The surface of this bacterial galactosyldiacylglycerol synthase is crowded with glutamate and aspartate, with only a scattering of nonpolar side chains among them. Exposed carboxylates are well satisfied by water, so the chemical problem is how to repay the cost of covering them.

Target sequence: MIQLYDKETGASLGAITEEQLQFLADQLEEESPQDQDYYINEPTLDAFEEAGADPALVALLRKALGEREEMEIRWAQS

Starting minibinder, 74 residues: QQRRRDRRGRRRARFRLDDPEDWRRIVRFVRRSLGRRATELLVRIVLRRLRASSADGYISLQSVLREVRDARRQ

The two are predicted to dock like this:
Amino acid sequence: MIQLYDKETGASLGAITEEQLQFLADQLEEESPQDQDYYINEPTLDAFEEAGADPALVALLRKALGEREEMEIRWAQS
Amino acid sequence: QQRRRDRRGRRRARFRLDDPEDWRRIVRFVRRSLGRRATELLVRIVLRRLRASSADGYISLQSVLREVRDARRQ
């Protein structure tokens, strides 16, 4: 199970599946996936929906973003 | 080694600078990400920086987001 964290606050955002993480990696990673950190904003979440993202993943990320213009998240395996 | 052939069909997360369709997507994404701060001048600055930062003619979504964040901070 993969845990997501808000990098700025350290808060746990919840757990996601490996399949949900693979979707994020496919959409966000550069050619060399060395980082476990992702910048997320509302247009990015809209793009995820257009790409067919799991609604549960999008809902979790939208809740985590809240009213902020962007956030940086970090994942870790548990 | 895993096979990643599906990543090459449509590069939604990576954009080609010389592809007009990808360029339009970059411009739209930049404007939406800047929100109320999206002036023509600021948009042009961000786009120029993205072109300058690409080493291989591609730009990642993370690179776009990073440049937008930098522009918002001035």

Every complex described here was predicted, and effects on binding were computed from those models rather than measured. Each mutant was built on the best design so far, the current lead, and compared with it.

## Mutant 1: W23R, R36Q

Together, W23R and R36Q were predicted to be beneficial. Neither position, in the binder's first helix and a loop respectively, held a lasting target contact before or after. Elsewhere, binder R12 gained a hydrogen bond to the backbone of target E30, while binder S60 lost its bond to that residue. This exchange did not clearly explain the gain, but both swaps were carried forward.

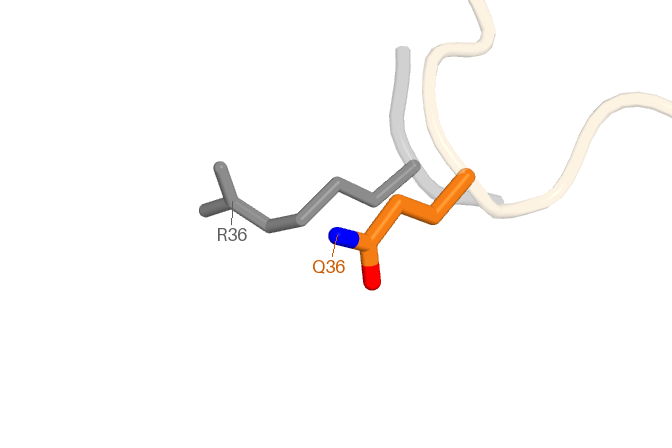
R36Q, with the old side chain gray and the new one orange; target residues, blue in close-ups, are here too distant to be drawn. In every panel, a dashed line is a polar contact in that particular model; the discussion ignores those that don't recur across predictions.

## Mutant 2: R32F

Predicted affinity decreased with R32F, in the first helix. The arginine had done two jobs, lying against target P43 and forming a salt bridge with target D46. Phenylalanine could plausibly do the first but not the second. That remained an inference, since the mutant could not be placed reliably on the target, and the swap was dropped.

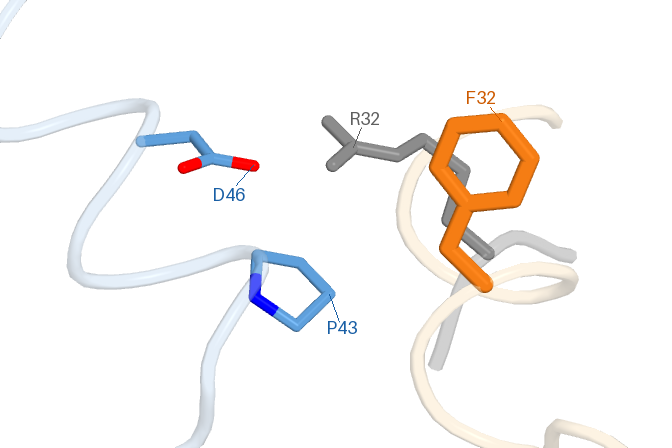
R32F beside target P43 and D46.

## Mutant 3: S60K, R66F, R72H

The combination of S60K, R66F and R72H was predicted to be strongly deleterious and was discarded. Binder S60, on the third strand, had only grazed target L28, E29 and E30. In the third helix, R66 had rested on target Y39, and R72 had formed salt bridges with target E69 and E70. No trustworthy binding geometry emerged. Removing two arginines from an acidic interface was a likely cost, though no swap was isolated.

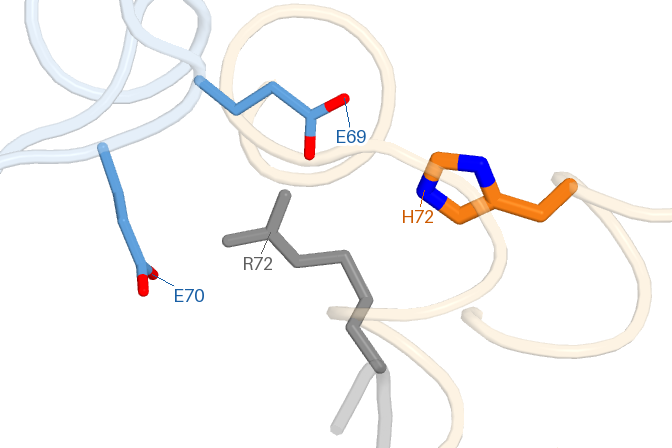
R72H near target E69 and E70, with the mutant laid onto the earlier design's pose.

## Mutant 4: R66K

R66K was predicted to be neutral. Lysine preserved the third helix's packing against target Y39 and added a salt bridge to target E30. Either long, positive side chain apparently served here, and the current lead kept its arginine.

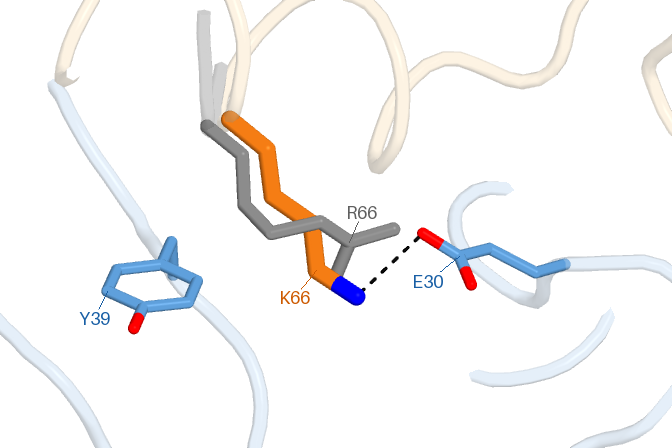
R66K with target E30 and Y39.

## Mutant 5: S63R

Predicted affinity was essentially unchanged by S63R, also in the third helix. Serine had brushed target E30, whereas arginine found no consistent partner. A positive charge near a carboxylate did not guarantee a salt bridge, and the swap was not retained.

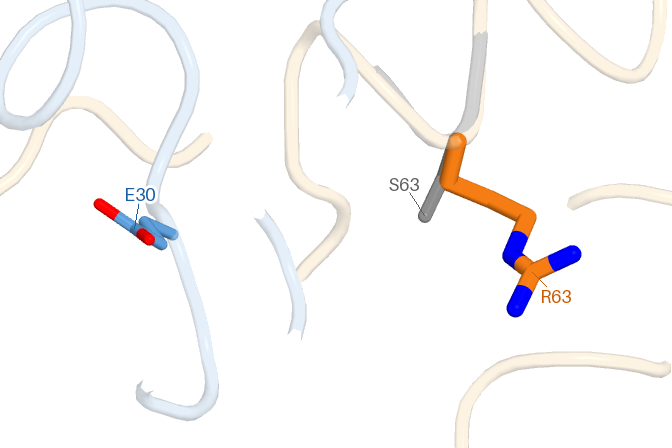
S63R and target E30.

## Mutant 6: R3L, R5L, L41R

With R3L, R5L and L41R, predicted affinity increased. On the first strand, L3 packed against target D26, where arginine had made no stable contact. Binder position 5, on that strand, and position 41, in the second helix, stayed out of the interface.

Binder D6 now leaned on target E31, and binder R7 engaged that glutamate through both a backbone hydrogen bond and a salt bridge, while binder R12 lost its bond to target E30. Better seating of the binder's N-terminal segment may have supplied the gain. All three swaps entered the current lead.

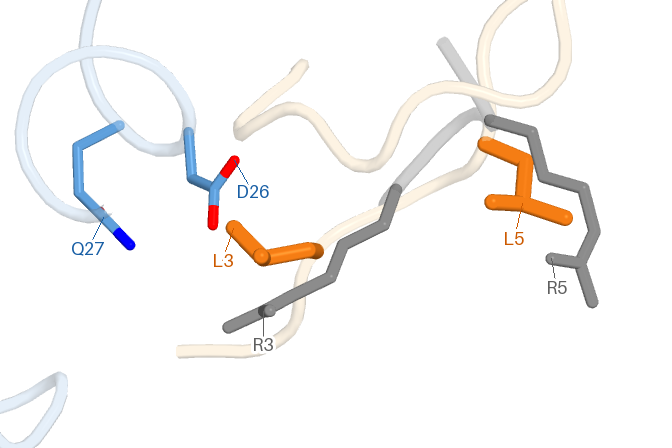
R3L and R5L with target D26 and Q27.

## Mutant 7: A13T

A13T, on the second strand, was predicted to be deleterious. Alanine had fitted against target Q27 and made a main-chain hydrogen bond with the backbone of target D26. Threonine only skimmed both, and the binder shifted. New contacts formed through binder R12, L61 and R72, but L3 left target D26, and the D6 packing and R7 backbone bond to target E31 disappeared. The branched side chain was probably too bulky for this close approach, and alanine stayed.

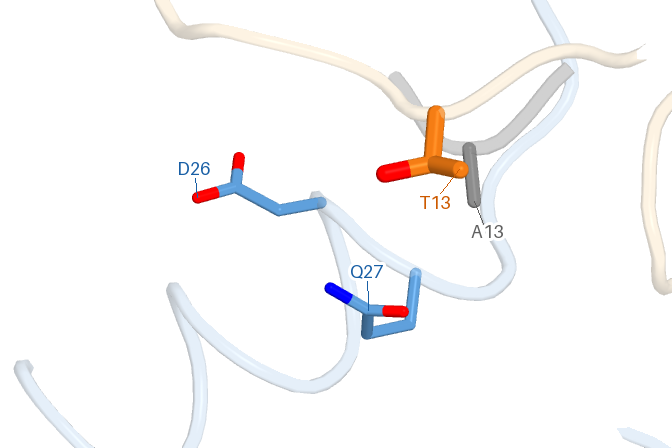
A13T beside target D26 and Q27.

## Mutant 8: A13T, D22S, R44A

Combining A13T with D22S and R44A also decreased predicted affinity. Positions 22 and 44, in the first and second helices, had no regular target partners in either form. T13 hydrogen-bonded to target Q27, but the main-chain bond to target D26 was again missing. Binder L3 and R12 lost packing and R7 its backbone bond, although L61 gained contact with target L28. The new interactions seemingly did not repay those losses, and none of the swaps was kept.

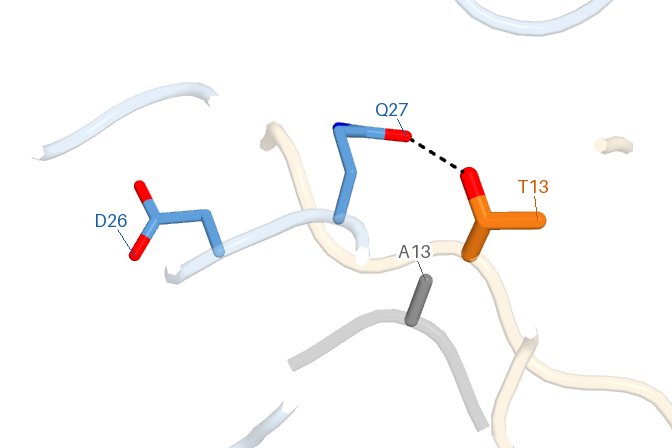
A13T in the triple mutant, with target D26 and Q27.

## Mutant 9: F29N, Q62N

Predicted affinity decreased sharply with F29N and Q62N. In the first helix, F29 had covered target P43 and T44. In the third, Q62 had nestled among target L28, E30, Y38 and Y39, hydrogen-bonding to the Y39 backbone. Asparagine lacks phenylalanine's broad nonpolar face and is a methylene shorter than glutamine, so either swap could have done the damage. The modelled complex was too uncertain to say more, and both were rejected.

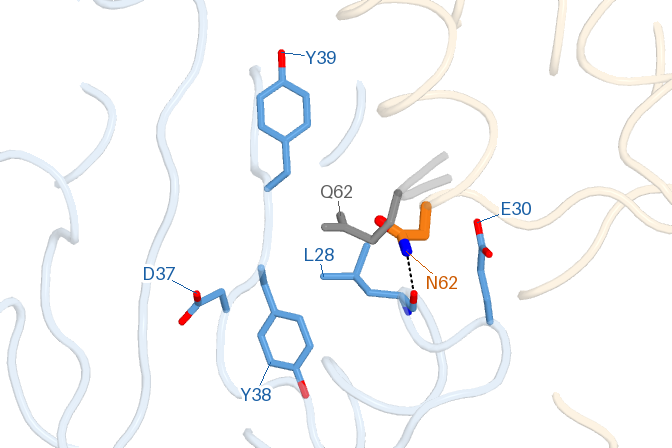
Q62N among target L28, E30, D37, Y38 and Y39.

## Mutant 10: S63E, R72Q

The third-helix pair S63E and R72Q was predicted to be deleterious. E63 pressed against target E30, bringing like charges together, while Q72 gave up the salt bridges to target E69 and E70. Both changes looked electrostatically unfavorable, and extra packing of binder R32 on target D46 apparently did not compensate. The current lead stood.

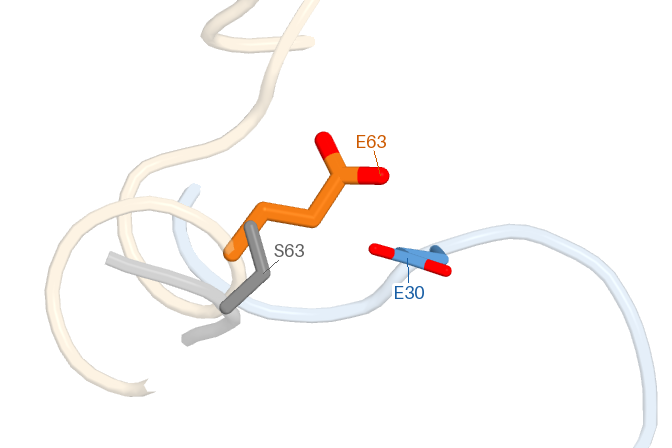
S63E next to target E30.

## Mutant 11: E67V

E67V left predicted affinity about where it was. Neither side chain at this third-helix position engaged the target, suggesting that simply removing a negative charge outside the interface bought little. The glutamate remained.

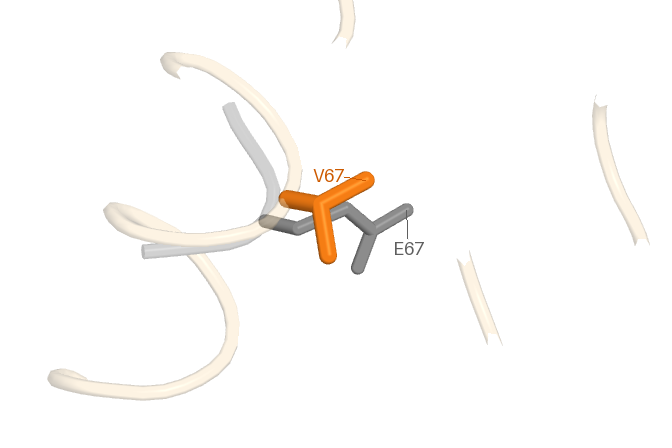
E67V, with no target residue near enough to draw.

## Mutant 12: R14Y

On the second strand, R14Y was predicted to be beneficial. Arginine had formed a salt bridge with target E31, and tyrosine made no persistent contact in its place. The binder shifted, however. Its Q1 hydrogen-bonded to the backbone of target A47, its R10 packed against target D26, and its R11 backbone bonded to target Q27. These replaced the packing by binder L3 and D6 and the backbone bond from R7. The gain presumably came from this new seating, and R14Y was carried forward.

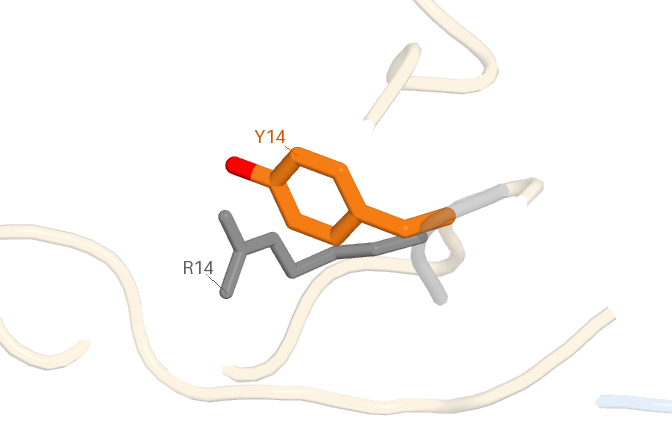
R14Y, with the old binder laid onto the new pose and no target residue close enough to draw.

## Mutant 13: F15Y

A large decrease in predicted affinity followed F15Y, next along the strand. Phenylalanine had made no sustained target contact, and tyrosine scarcely reached target A47. The newly acquired contacts of binder Q1, R10 and R11 gave way to others with target Q27, E31 and D26. The added hydroxyl may have disturbed the strand's packing, but the contacts did not account for so large an effect. Phenylalanine was retained.

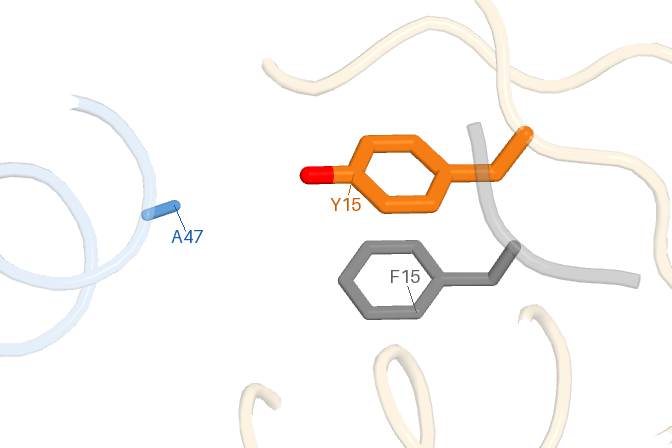
F15Y near target A47.

## Mutant 14: L3R, R7A, Q36R

L3R, R7A and Q36R were predicted to be markedly deleterious as a set. Binder L3 had lightly touched target Q27 and A51, and the loop residues R7 and Q36 had grazed target E31 and E69, respectively. None of the replacements held a contact. The binder moved, gaining interactions through L61, Q62 and R66 but losing those of Q1, R10 and R11. The same losses had accompanied F15Y, suggesting that this arrangement mattered. The set was dropped.

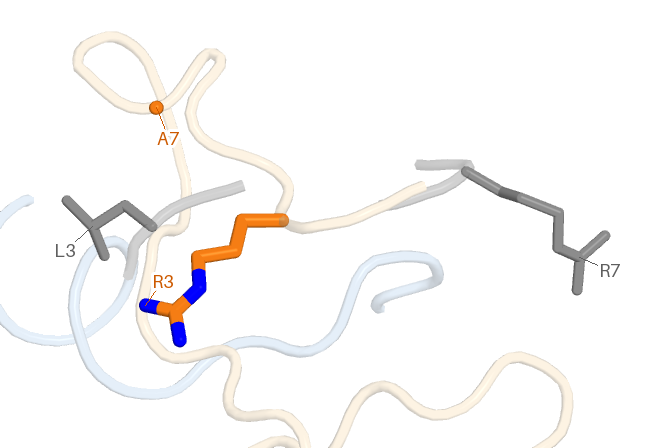
L3R and R7A, with the old binder laid onto the new pose and no target residue within drawing range.

## Mutant 15: A13T

Made on the current lead, which now carried Y14, A13T increased predicted affinity. Here the alanine backbone had been hydrogen-bonded to target Q27 rather than D26. Threonine kept that bond and added another to Q27 through its side chain. Binder R12 also gained packing on the glutamine, while binder R11 lost its bond to it.

In both earlier A13T mutants, position 13 had lost its backbone bond. Threonine therefore seemed useful only when the pose let its hydroxyl supplement the main-chain interaction. This time the swap was kept.

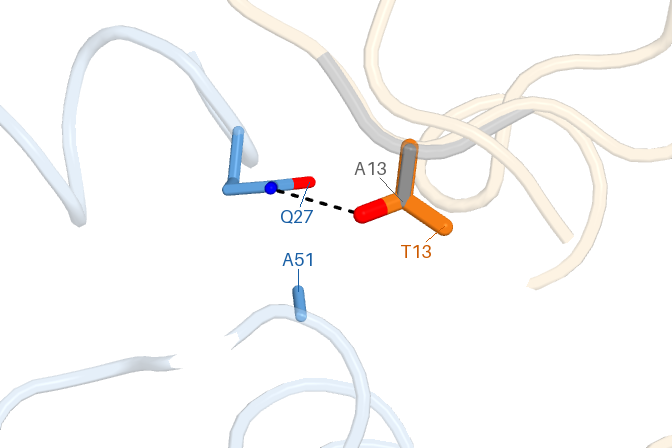
A13T with target Q27 and A51.

## Mutant 16: Q1K, F29W, R32F

Q1K, F29W and R32F together decreased predicted affinity steeply. The binder's terminal Q1 had bonded to the backbone of target A47 and rested on target E50, while F29 and R32 had gripped the target's P43, T44 and D46. The mutant had no dependable placement. R32F had already been unfavorable alone, and tryptophan may have crowded the proline, but the individual costs could not be separated. None was adopted.

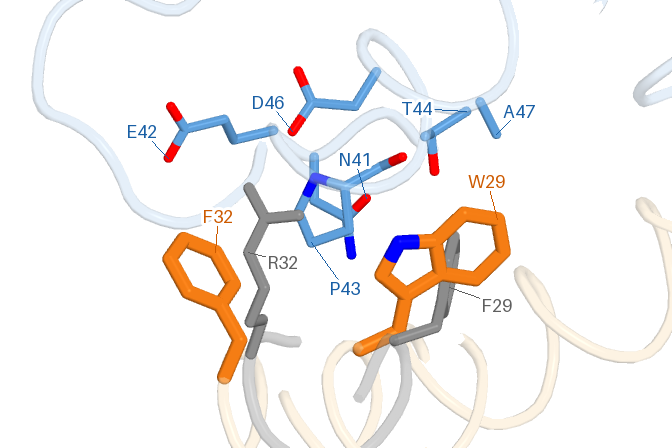
F29W and R32F laid onto the earlier design's pose, with target N41, E42, P43, T44, D46 and A47.

## Mutant 17: R7A, R8K, S53L

The swaps R7A, R8K and S53L were predicted to be beneficial. In the binder loop, R7 and R8 had both formed salt bridges with target E31; K8 maintained the pairing and A7 let go. Position 53, in the second helix, remained without a target partner, while binder R25 gained a salt bridge to target E50. One positive residue at positions 7 and 8 apparently sufficed, and the new bridge may have helped. All three were kept, with none singled out as the cause.

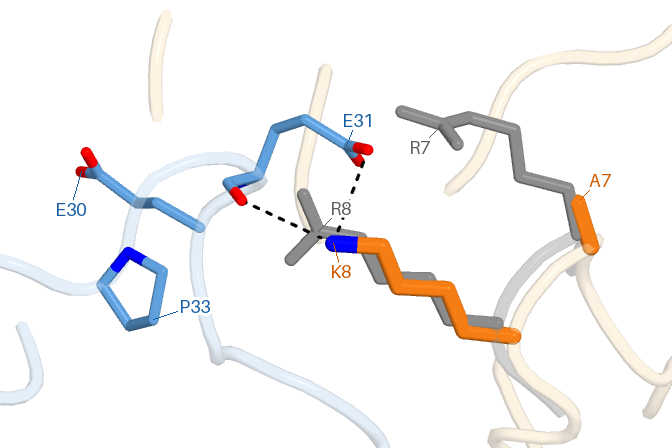
R8K and R7A near target E30, E31 and P33.

## What the target asked of a binder

Mutant 17 was the best design overall, with predicted affinity far above that of the start. It carried R3L, R5L, R7A, R8K, A13T, R14Y, W23R, R36Q, L41R and S53L, and its interface was modelled with confidence.

Final sequence: QQLRLDAKGRRRTYFRLDDPEDRRRIVRFVRRSLGQRATERLVRIVLRRLRALSADGYISLQSVLREVRDARRQ

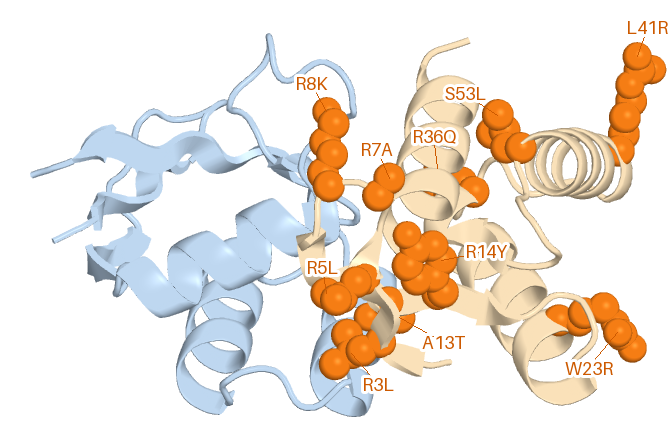
The final complex, with the target pale blue, the binder pale orange and side chains that differ from the start as orange spheres.

The predictions favored nonpolar packing surrounded by well-placed positive charges. Binder F29 covered target P43 and T44, L61 met target A47 and F48, and L65 lay against target Y39 and T44. Around them, long basic side chains paired with carboxylates: binder K8 and R10 with target E31, R25 with target E50, R32 with target E42 and D46, R69 with target E30, R72 with target E69 and E70, and R73 with target E72.

Polar side chains of suitable reach completed the fit. Binder Q1 and R12 hydrogen-bonded to the target backbone, S33 to target N41 and T13 to target Q27, while binder Q62 packed against target Q27 and L28. Threonine at 13 was favored only where its backbone bond survived.

On the binder, the predictions disfavored phenylalanine at 32 and tyrosine at 15. From combined swaps, and so less certainly, they also argued against replacing F29 or R72, shortening Q62, or putting an acid at 63 beside target E30. Making the binder more positive without supplying a partner was predicted to be neutral, so the favored charges were those that reached a particular carboxylate.